# Fitting a Minibinder to a Bacterial Cytoplasmic Protein

The target is a bacterial cytoplasmic protein, or possibly one domain of it, and the binder has 93 residues.

Target sequence: MEALFDPRDLLELAAARMPFGKYRGWLLIDLPEPYVVWFARQGFPEGKLGRMLQALYEIKANGLEALFDPLREPFRPHEKRR

Starting binder: NELFEEVKAAAKKIAKKVLKKIKNEGFSAGANAAEAKNLKKVAKKLAAGDYGDDEEALLNDADMFLYYLGQLIDDPEEFISELRPRIEELENQ

Here is the predicted structure of the unmutated complex.
């Protein structure tokens, strides 16, 4: 997965939000796996969003979600305070 | 579900109007090519109306359609104002 070898692309994926649908406004990396799988069956959109969703699908399919752990920012406005 | 069938029919009607507008007038100046393809593809799916009873697919496609429509089509408010309230009503039932 070439996207995983470019830190800028992985950082972009970790910060991106879903622009439409049931999970509009959610971080892509927080999307439920069944929803991402459903997208894979329907076909990913063209362009940047589609490439990010495809990368997310591949990461989840290969059990690589821990790659996101160090990419989550310490201060995110929507995150619960510790 | 009568609301579901109403939303499906409304989405089909509006999608057909948008496809006709695209054919006659094209996209807004500077429209992103990939996003334009996304709009045409989802509009064609909505216009075909082959959702059966799959409410989630209809709502996802309709909201995707409104998202791209608002960015890529001139004077989009007439289409958005007709369809968005019906989508929201179905989402909240």
């Amino acid at each position: 997965m070439e996207a995983l070898f470019d830190p800028r692309d992985l950082l972009e994926l970790a910060a991106a939000r879903m622009p439409f649908g049931k999970y509009r406004g959610w971080l892509l990396i927080d999307l439920p796996e069944p929803y991402v799988v459903w997208f894979a069956r329907q076909g990913f959109p063209e362009g940047k969003l589609g490439r990010m969703l495809q990368a997310l699908y591949e990461i989840k399919a290969n059990g690589l979600e821990a790659l996101f752990d160090p990419l989550r920012e310490p201060f995110r406005p929507h995150e619960k305070r510790r | 579900n009568e609301l579901f069938e109403e939303v499906k029919a409304a989405a089909k009607k509006i999608a057909k109007k948008v496809l006709k507008k695209i054919k006659n007038e094209g996209f807004s100046a500077g429209a992103n090519a990939a996003e334009a393809k996304n709009l045409k593809k989802v509009a064609k799916k909505l216009a075909a109306g082959d959702y059966g009873d799959d409410e989630e697919a209809l709502l996802n496609d309709a909201d995707m359609f409104l998202y791209y429509l608002g960015q890529l089509i001139d004077d989009p408010e007439e289409f958005i104002s007709e369809l968005r309230p019906r989508i929201e009503e179905l989402e909240n039932q």

The starting design rests on the target through its second and third helices. On helix 2, Ala34, Lys37 and Asn38 gather around the target's loop residue Glu46. Asn38 hydrogen-bonds to that residue's backbone and also touches target Pro45.

On helix 3, Asp63, Met64, Tyr67 and Tyr68 surround Phe20 in another target loop. Glu56 and Asp63 form salt bridges with the target's Lys22 and Arg24, while Asn60 reaches a target helix at Tyr35 and Trp38.

Each step makes replacements in the baseline, the best binder so far. All structures and binding effects here are predictions and may be mistaken.

## Step 1: Positions 38 and 68

Problem: What happens with the smaller side chains of Asn38Gly and Tyr68Ser?

Solution: Computed binding drops sharply, and the baseline stays. The variant has no reliable placement on the target. Asn38 holds the target's Pro45 and Glu46, and Tyr68 covers its Phe20, so trimming both plausibly weakens the grip on both loops.

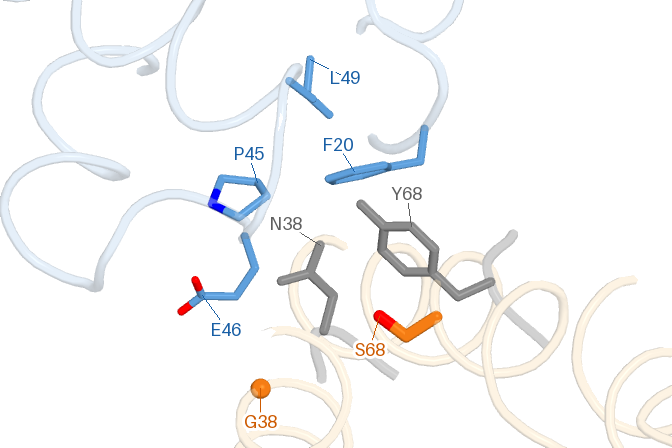
Asn38Gly and Tyr68Ser with target Phe20, Pro45, Glu46 and Leu49; close-ups show old side chains in gray, new ones in orange and target residues in blue. These views use one predicted model apiece and draw its polar contacts as dashes; only those that persist from model to model count as bonds in the text.

## Step 2: Positions 36, 56 and 63

Problem: How does the binder fare with Ala36Val, Glu56Tyr and Asp63His?

Solution: It ranks better, and all three replacements enter the baseline. Position 56 trades its salt bridge with target Lys22 for packing against target Trp38. His63 rests on target Gly21, giving up the aspartate's backbone hydrogen bond there and its contacts with target Phe20 and Arg24. Asn60 also loses its hydrogen bond to target Tyr35, and position 36 makes no lasting contact either way.

Aromatic packing may outweigh the lost polar bonds, since exposed salt bridges compete with water, but no single replacement can be credited.

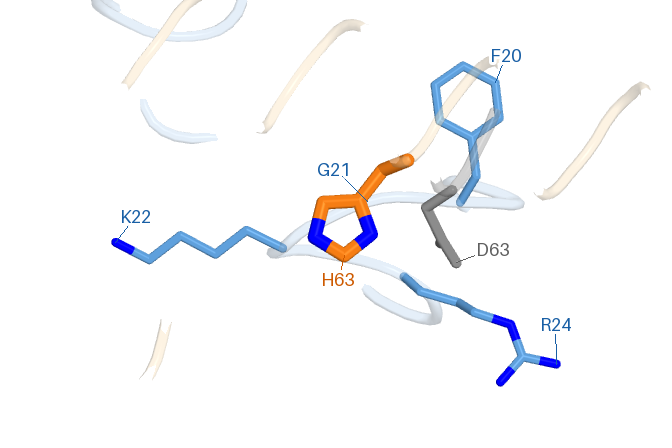
Asp63His with target Phe20, Gly21, Lys22 and Arg24.

## Step 3: Positions 37, 57 and 91

Problem: What do the charge changes Lys37Glu, Ala57Asp and Glu91Lys do?

Solution: The design ranks far worse and is dropped. Lys37 lies against target Glu46, whereas Glu37 hardly reaches it, as might be expected of two acids. Asp57 replaces alanine's packing on target Trp38 with a hydrogen bond. On helix 4, position 91 loses its faint contact with target Lys22.

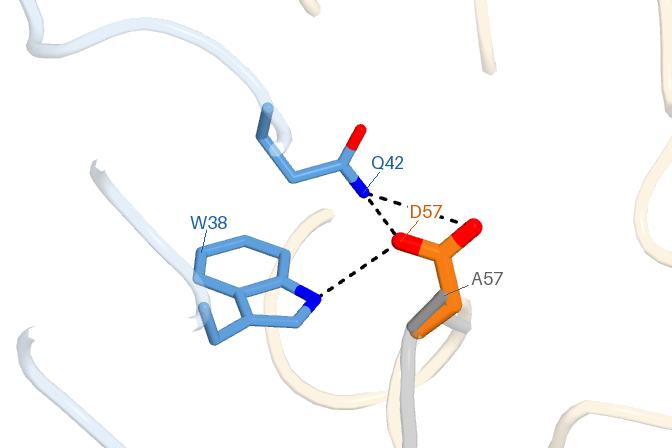
Ala57Asp with target Trp38 and Gln42.

## Step 4: Positions 34 and 38

Problem: What is the effect of the larger Ala34Gln and Asn38Tyr?

Solution: Computed binding falls steeply, so neither is kept. Both original residues sit against target Glu46, and the variant cannot be placed with confidence. Extra bulk may crowd this loop and disrupt Asn38's hydrogen bond to its backbone.

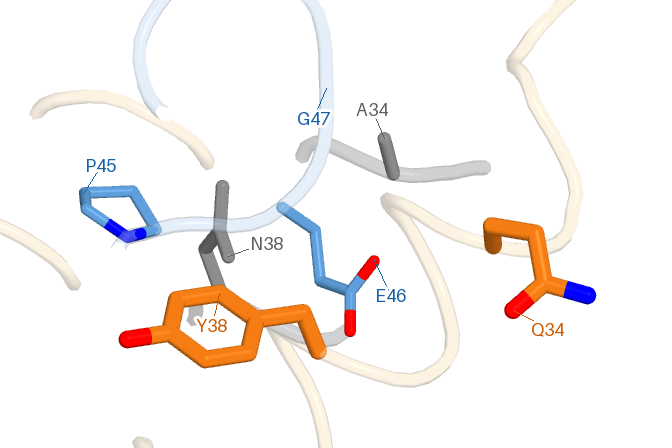
Asn38Tyr and Ala34Gln with target Pro45, Glu46 and Gly47.

## Step 5: Positions 37 and 41

Problem: Does swapping lysine for arginine, in Lys37Arg and Lys41Arg, matter?

Solution: Computed binding goes up, and both arginines join the baseline. Arg37 keeps the packing against target Glu46 and adds a salt bridge. Where Lys41 only grazes target Gln42, Arg41 hydrogen-bonds to the backbone of target Phe44. Arginine keeps the positive charge while offering longer reach and more hydrogen-bond donors, which probably suits this loop's acid and carbonyls.

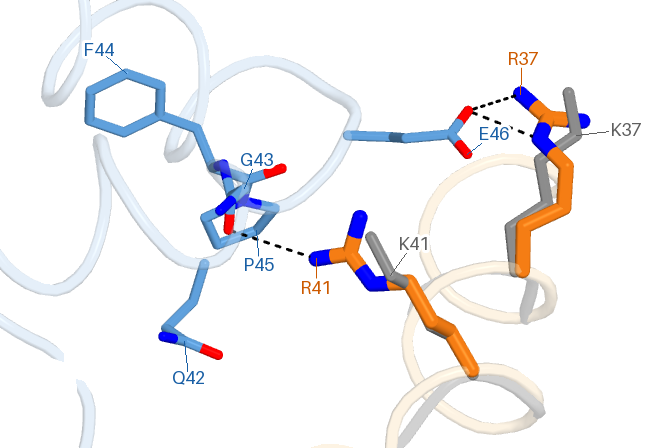
Lys41Arg and Lys37Arg with target Gln42, Gly43, Phe44, Pro45 and Glu46.

## Step 6: Positions 56 and 57

Problem: Where do Tyr56Arg and Ala57Gly take the design?

Solution: It ranks much worse, leaving the baseline unchanged. Position 56 stops packing on target Trp38 and puts a positive charge near target Lys22, a likely repulsion. Gly57 brushes that tryptophan as alanine does, but glycine can loosen a helix. A new salt bridge from Arg41 to target Glu46 does not compensate.

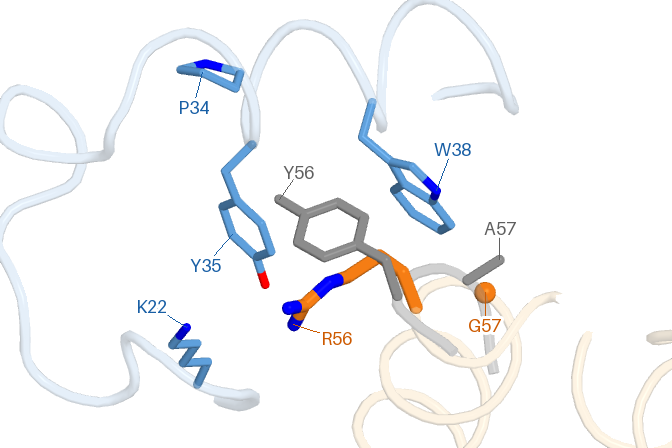
Tyr56Arg and Ala57Gly with target Lys22, Pro34, Tyr35 and Trp38.

## Step 7: Positions 57 and 63

Problem: What comes of adding glutamates through Ala57Glu and His63Glu?

Solution: Computed binding goes down a long way, and the pair is discarded. Glu57 packs more fully against target Trp38 than alanine does, and Glu63 keeps histidine's contact with target Gly21. These contacts do not explain the loss, though partly burying acids without partners could be costly.

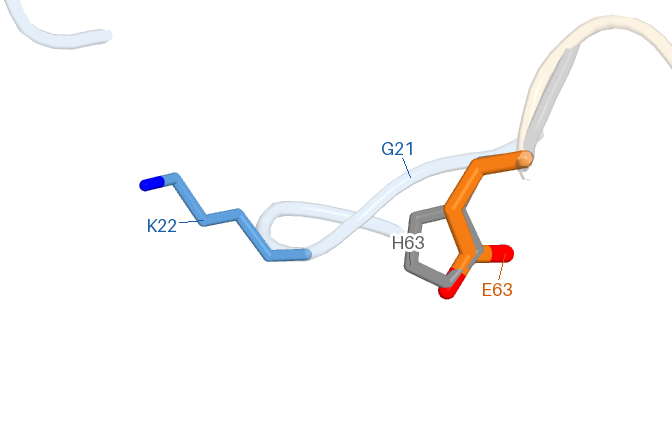
His63Glu with target Gly21 and Lys22.

## Step 8: Positions 61, 70 and 92

Problem: How do Asp61Leu, Gly70Glu and Asn92Lys compare with the baseline?

Solution: The variant ranks about the same and is not carried forward. Leu61 packs on target Trp38, which aspartate only skims, while positions 70 and 92 still make no steady contact. The binder's Lys45 gains hydrogen bonds to target Gln42, and Tyr56 reaches target Tyr35, but Tyr68 leaves target Phe20. Gains and losses may cancel.

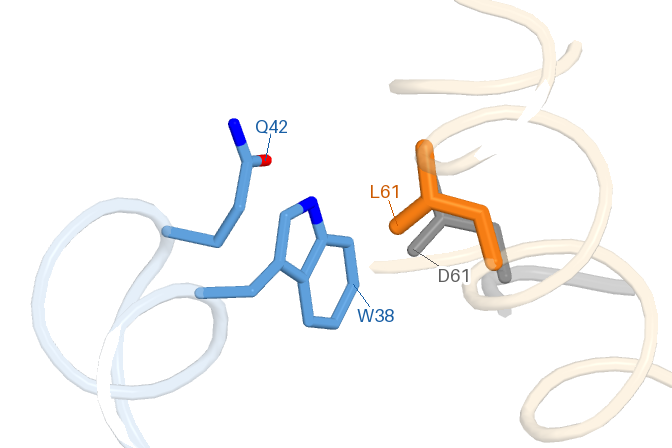
Asp61Leu with target Trp38 and Gln42.

## Step 9: Positions 60, 67 and 91

Problem: What follows from Asn60Asp, Tyr67Trp and Glu91Asn?

Solution: Computed binding plunges, and the baseline holds. No dependable binding pose emerges. Asn60 nestles against the target's Tyr35 and Trp38, where a charge may be unwelcome, and tryptophan may not fit Tyr67's place on target Pro19 and Phe20. Glu91 has little contact to lose.

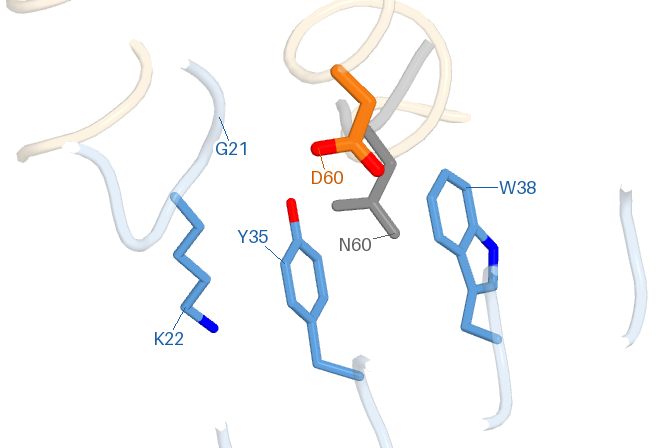
Asn60Asp with target Gly21, Lys22, Tyr35 and Trp38.

## Step 10: Positions 37 and 57

Problem: What happens when Arg37Ile is paired with Ala57Gly?

Solution: The pair ranks worse and is set aside. Ile37 still touches target Glu46 but cannot form arginine's salt bridge. Position 57 keeps its marginal contact with target Trp38. The missing charge pair is a plausible cause, although glycine may contribute.

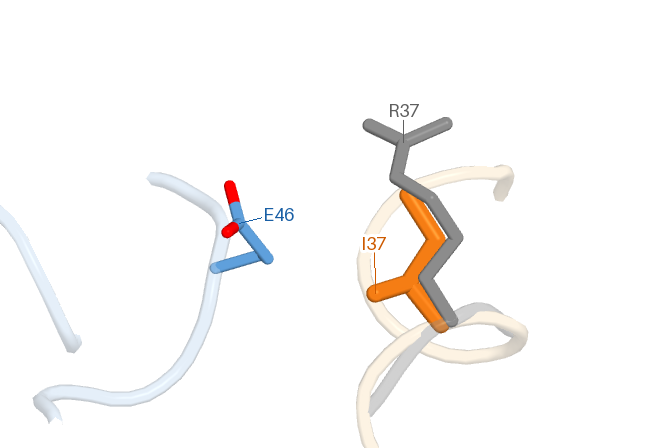
Arg37Ile with target Glu46.

## Step 11: Positions 56 and 67

Problem: How does the binder respond to Tyr56Lys and Tyr67Glu?

Solution: Computed binding goes far down, so both tyrosines remain. The variant's position on the target is uncertain. In the baseline, Tyr56 lies on target Trp38 and Tyr67 on target Pro19 and Phe20. Flexible, charged side chains are probably poor substitutes against these rings.

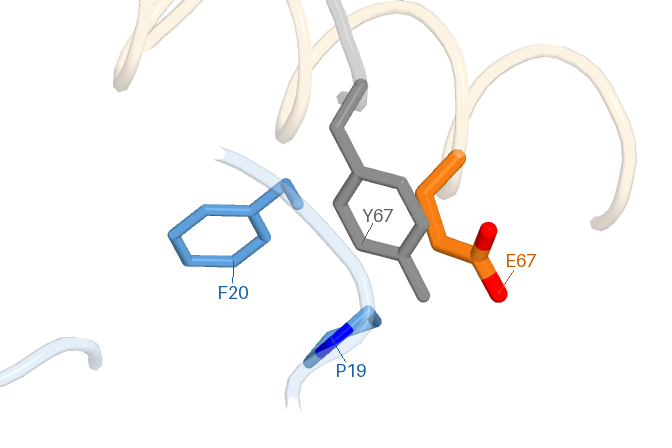
Tyr67Glu with target Pro19 and Phe20.

## Step 12: Positions 61 and 72

Problem: What does Asp61Leu do alongside Leu72Asn?

Solution: This design ranks better and becomes the baseline. Leu61 again turns a glancing contact with target Trp38 into packing. Met64 now reaches that tryptophan too, and Arg41 gains a hydrogen bond to the backbone of target Gln42. Position 72 has no stable target contact before or after.

Leucine suits an aromatic surface, but it brings no net gain with its step 8 partners, so the accompanying replacements appear to matter.

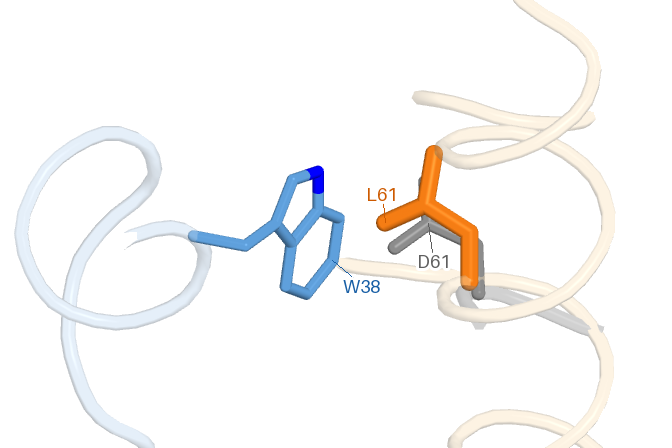
Asp61Leu with target Trp38.

## Step 13: Positions 37, 38 and 63

Problem: What is the result of Arg37Lys, Asn38Asp and His63Asp?

Solution: Computed binding goes down, and the baseline is retained. Lys37 touches target Glu46 without the salt bridge. Asp38 keeps asparagine's contacts but sets a negative charge beside that same glutamate, a likely penalty. Asp63, like histidine, rests on target Gly21. Elsewhere, Arg41 adds a hydrogen bond to target Gln42, while Tyr67 slips off target Pro19.

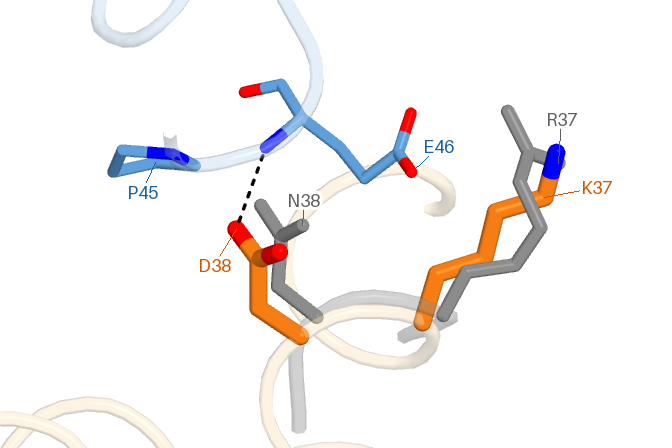
Asn38Asp and Arg37Lys with target Pro45 and Glu46.

## Step 14: Positions 56 and 91

Problem: How do Tyr56Leu and Glu91Tyr affect the design?

Solution: It ranks far worse, and neither replacement stays. Tyr56 spans the target's Tyr35 and Trp38, whereas Leu56 holds no steady contact, suggesting that hydrophobicity alone is not enough here. Tyr91 packs on target Lys22, which glutamate scarcely meets. Meanwhile Asn60 loses target Tyr35, and Arg41 loses its bond to the backbone of target Gln42.

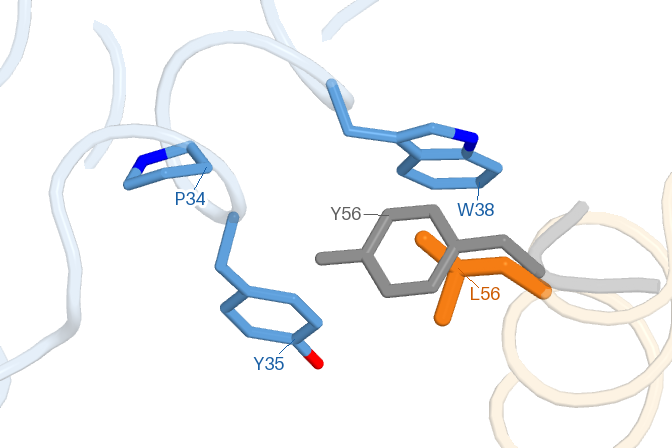
Tyr56Leu with target Pro34, Tyr35 and Trp38.

## Step 15: Positions 38 and 64

Problem: What changes with Asn38Lys and Met64Tyr?

Solution: Computed binding falls heavily, and the variant is rejected. It yields no trustworthy pose. Flexible Met64 fits among the target's Phe20, Trp38, Phe39 and Pro45, where a rigid ring may clash. Lysine at 38 could complement target Glu46 in charge, yet may not reproduce asparagine's short hydrogen-bonding reach to the backbone.

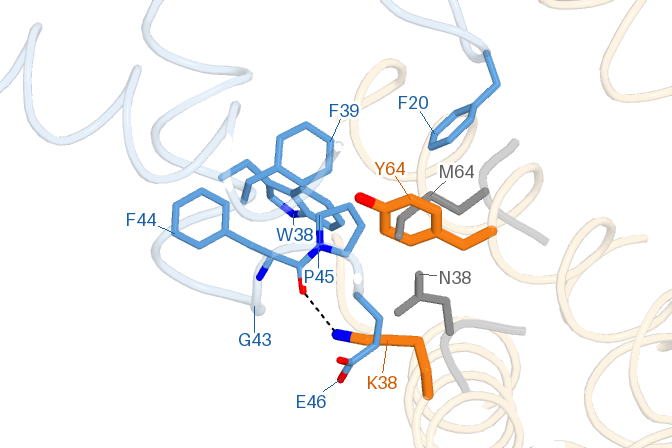
Met64Tyr and Asn38Lys with target Phe20, Trp38, Phe39, Gly43, Phe44, Pro45 and Glu46.

## Step 16: Positions 34, 67 and 91

Problem: How do the aromatic replacements Ala34Tyr, Tyr67Phe and Glu91Tyr fare?

Solution: They rank much worse, and the baseline stands. Without a convincing pose, the cause is uncertain. Tyrosine may be too large for Ala34's spot against target Glu46. Phe67 retains the kind of ring that meets target Pro19 and Phe20 but lacks the hydroxyl, and Glu91 only skirts target Lys22 to begin with.

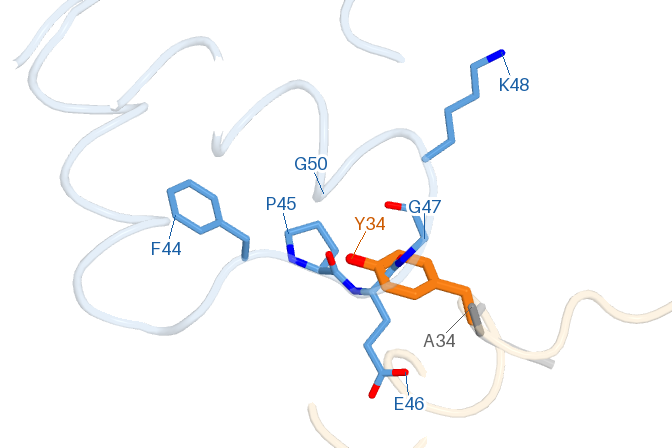
Ala34Tyr, laid onto the earlier design's pose, with target Phe44, Pro45, Glu46, Gly47, Lys48 and Gly50.

## The final design

The best design comes from step 12 and carries Ala36Val, Lys37Arg, Lys41Arg, Glu56Tyr, Asp61Leu, Asp63His and Leu72Asn. It ranks far better than the start, and its interface is predicted with confidence.

Final binder: NELFEEVKAAAKKIAKKVLKKIKNEGFSAGANAAEVRNLKRVAKKLAAGDYGDDEYALLNLAHMFLYYLGQNIDDPEEFISELRPRIEELENQ

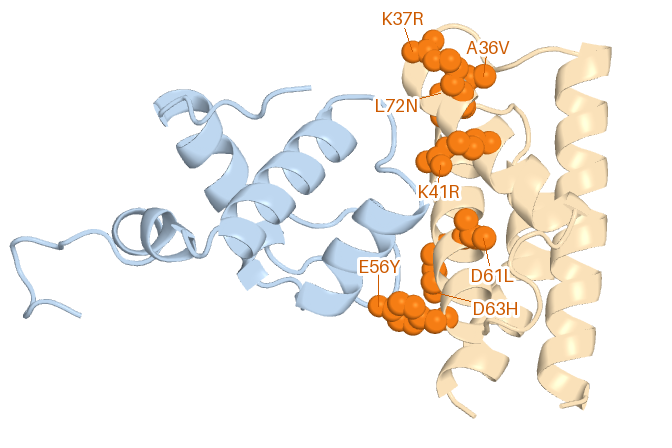
The final complex, with the target in pale blue, the binder in pale orange and side chains that differ from the start as orange spheres.

## What this target wants

The predictions favor uncharged packing from helix 3. The binder's Tyr56, Asn60 and Leu61 cover target Trp38, with the first two also meeting target Tyr35. Flexible Met64 fills the space between the target's aromatic rings, Tyr67 and Tyr68 lie on target Phe20, and His63 rests on target Gly21.

On helix 2, they favor a small residue at 34, arginine at 37 to pair with target Glu46, neutral asparagine at 38 to bond to that residue's backbone, and arginine at 41 for the backbone of target Gln42 and Gly43.

They disfavor acids near target Glu46 or at binder positions 57, 60 and 63, positive charge at 56, bulk at 34, 38 or 64, and losing the tyrosines at 56, 67 and 68. Because every step combines replacements, these preferences are inferred from patterns, and no position's effect is established alone.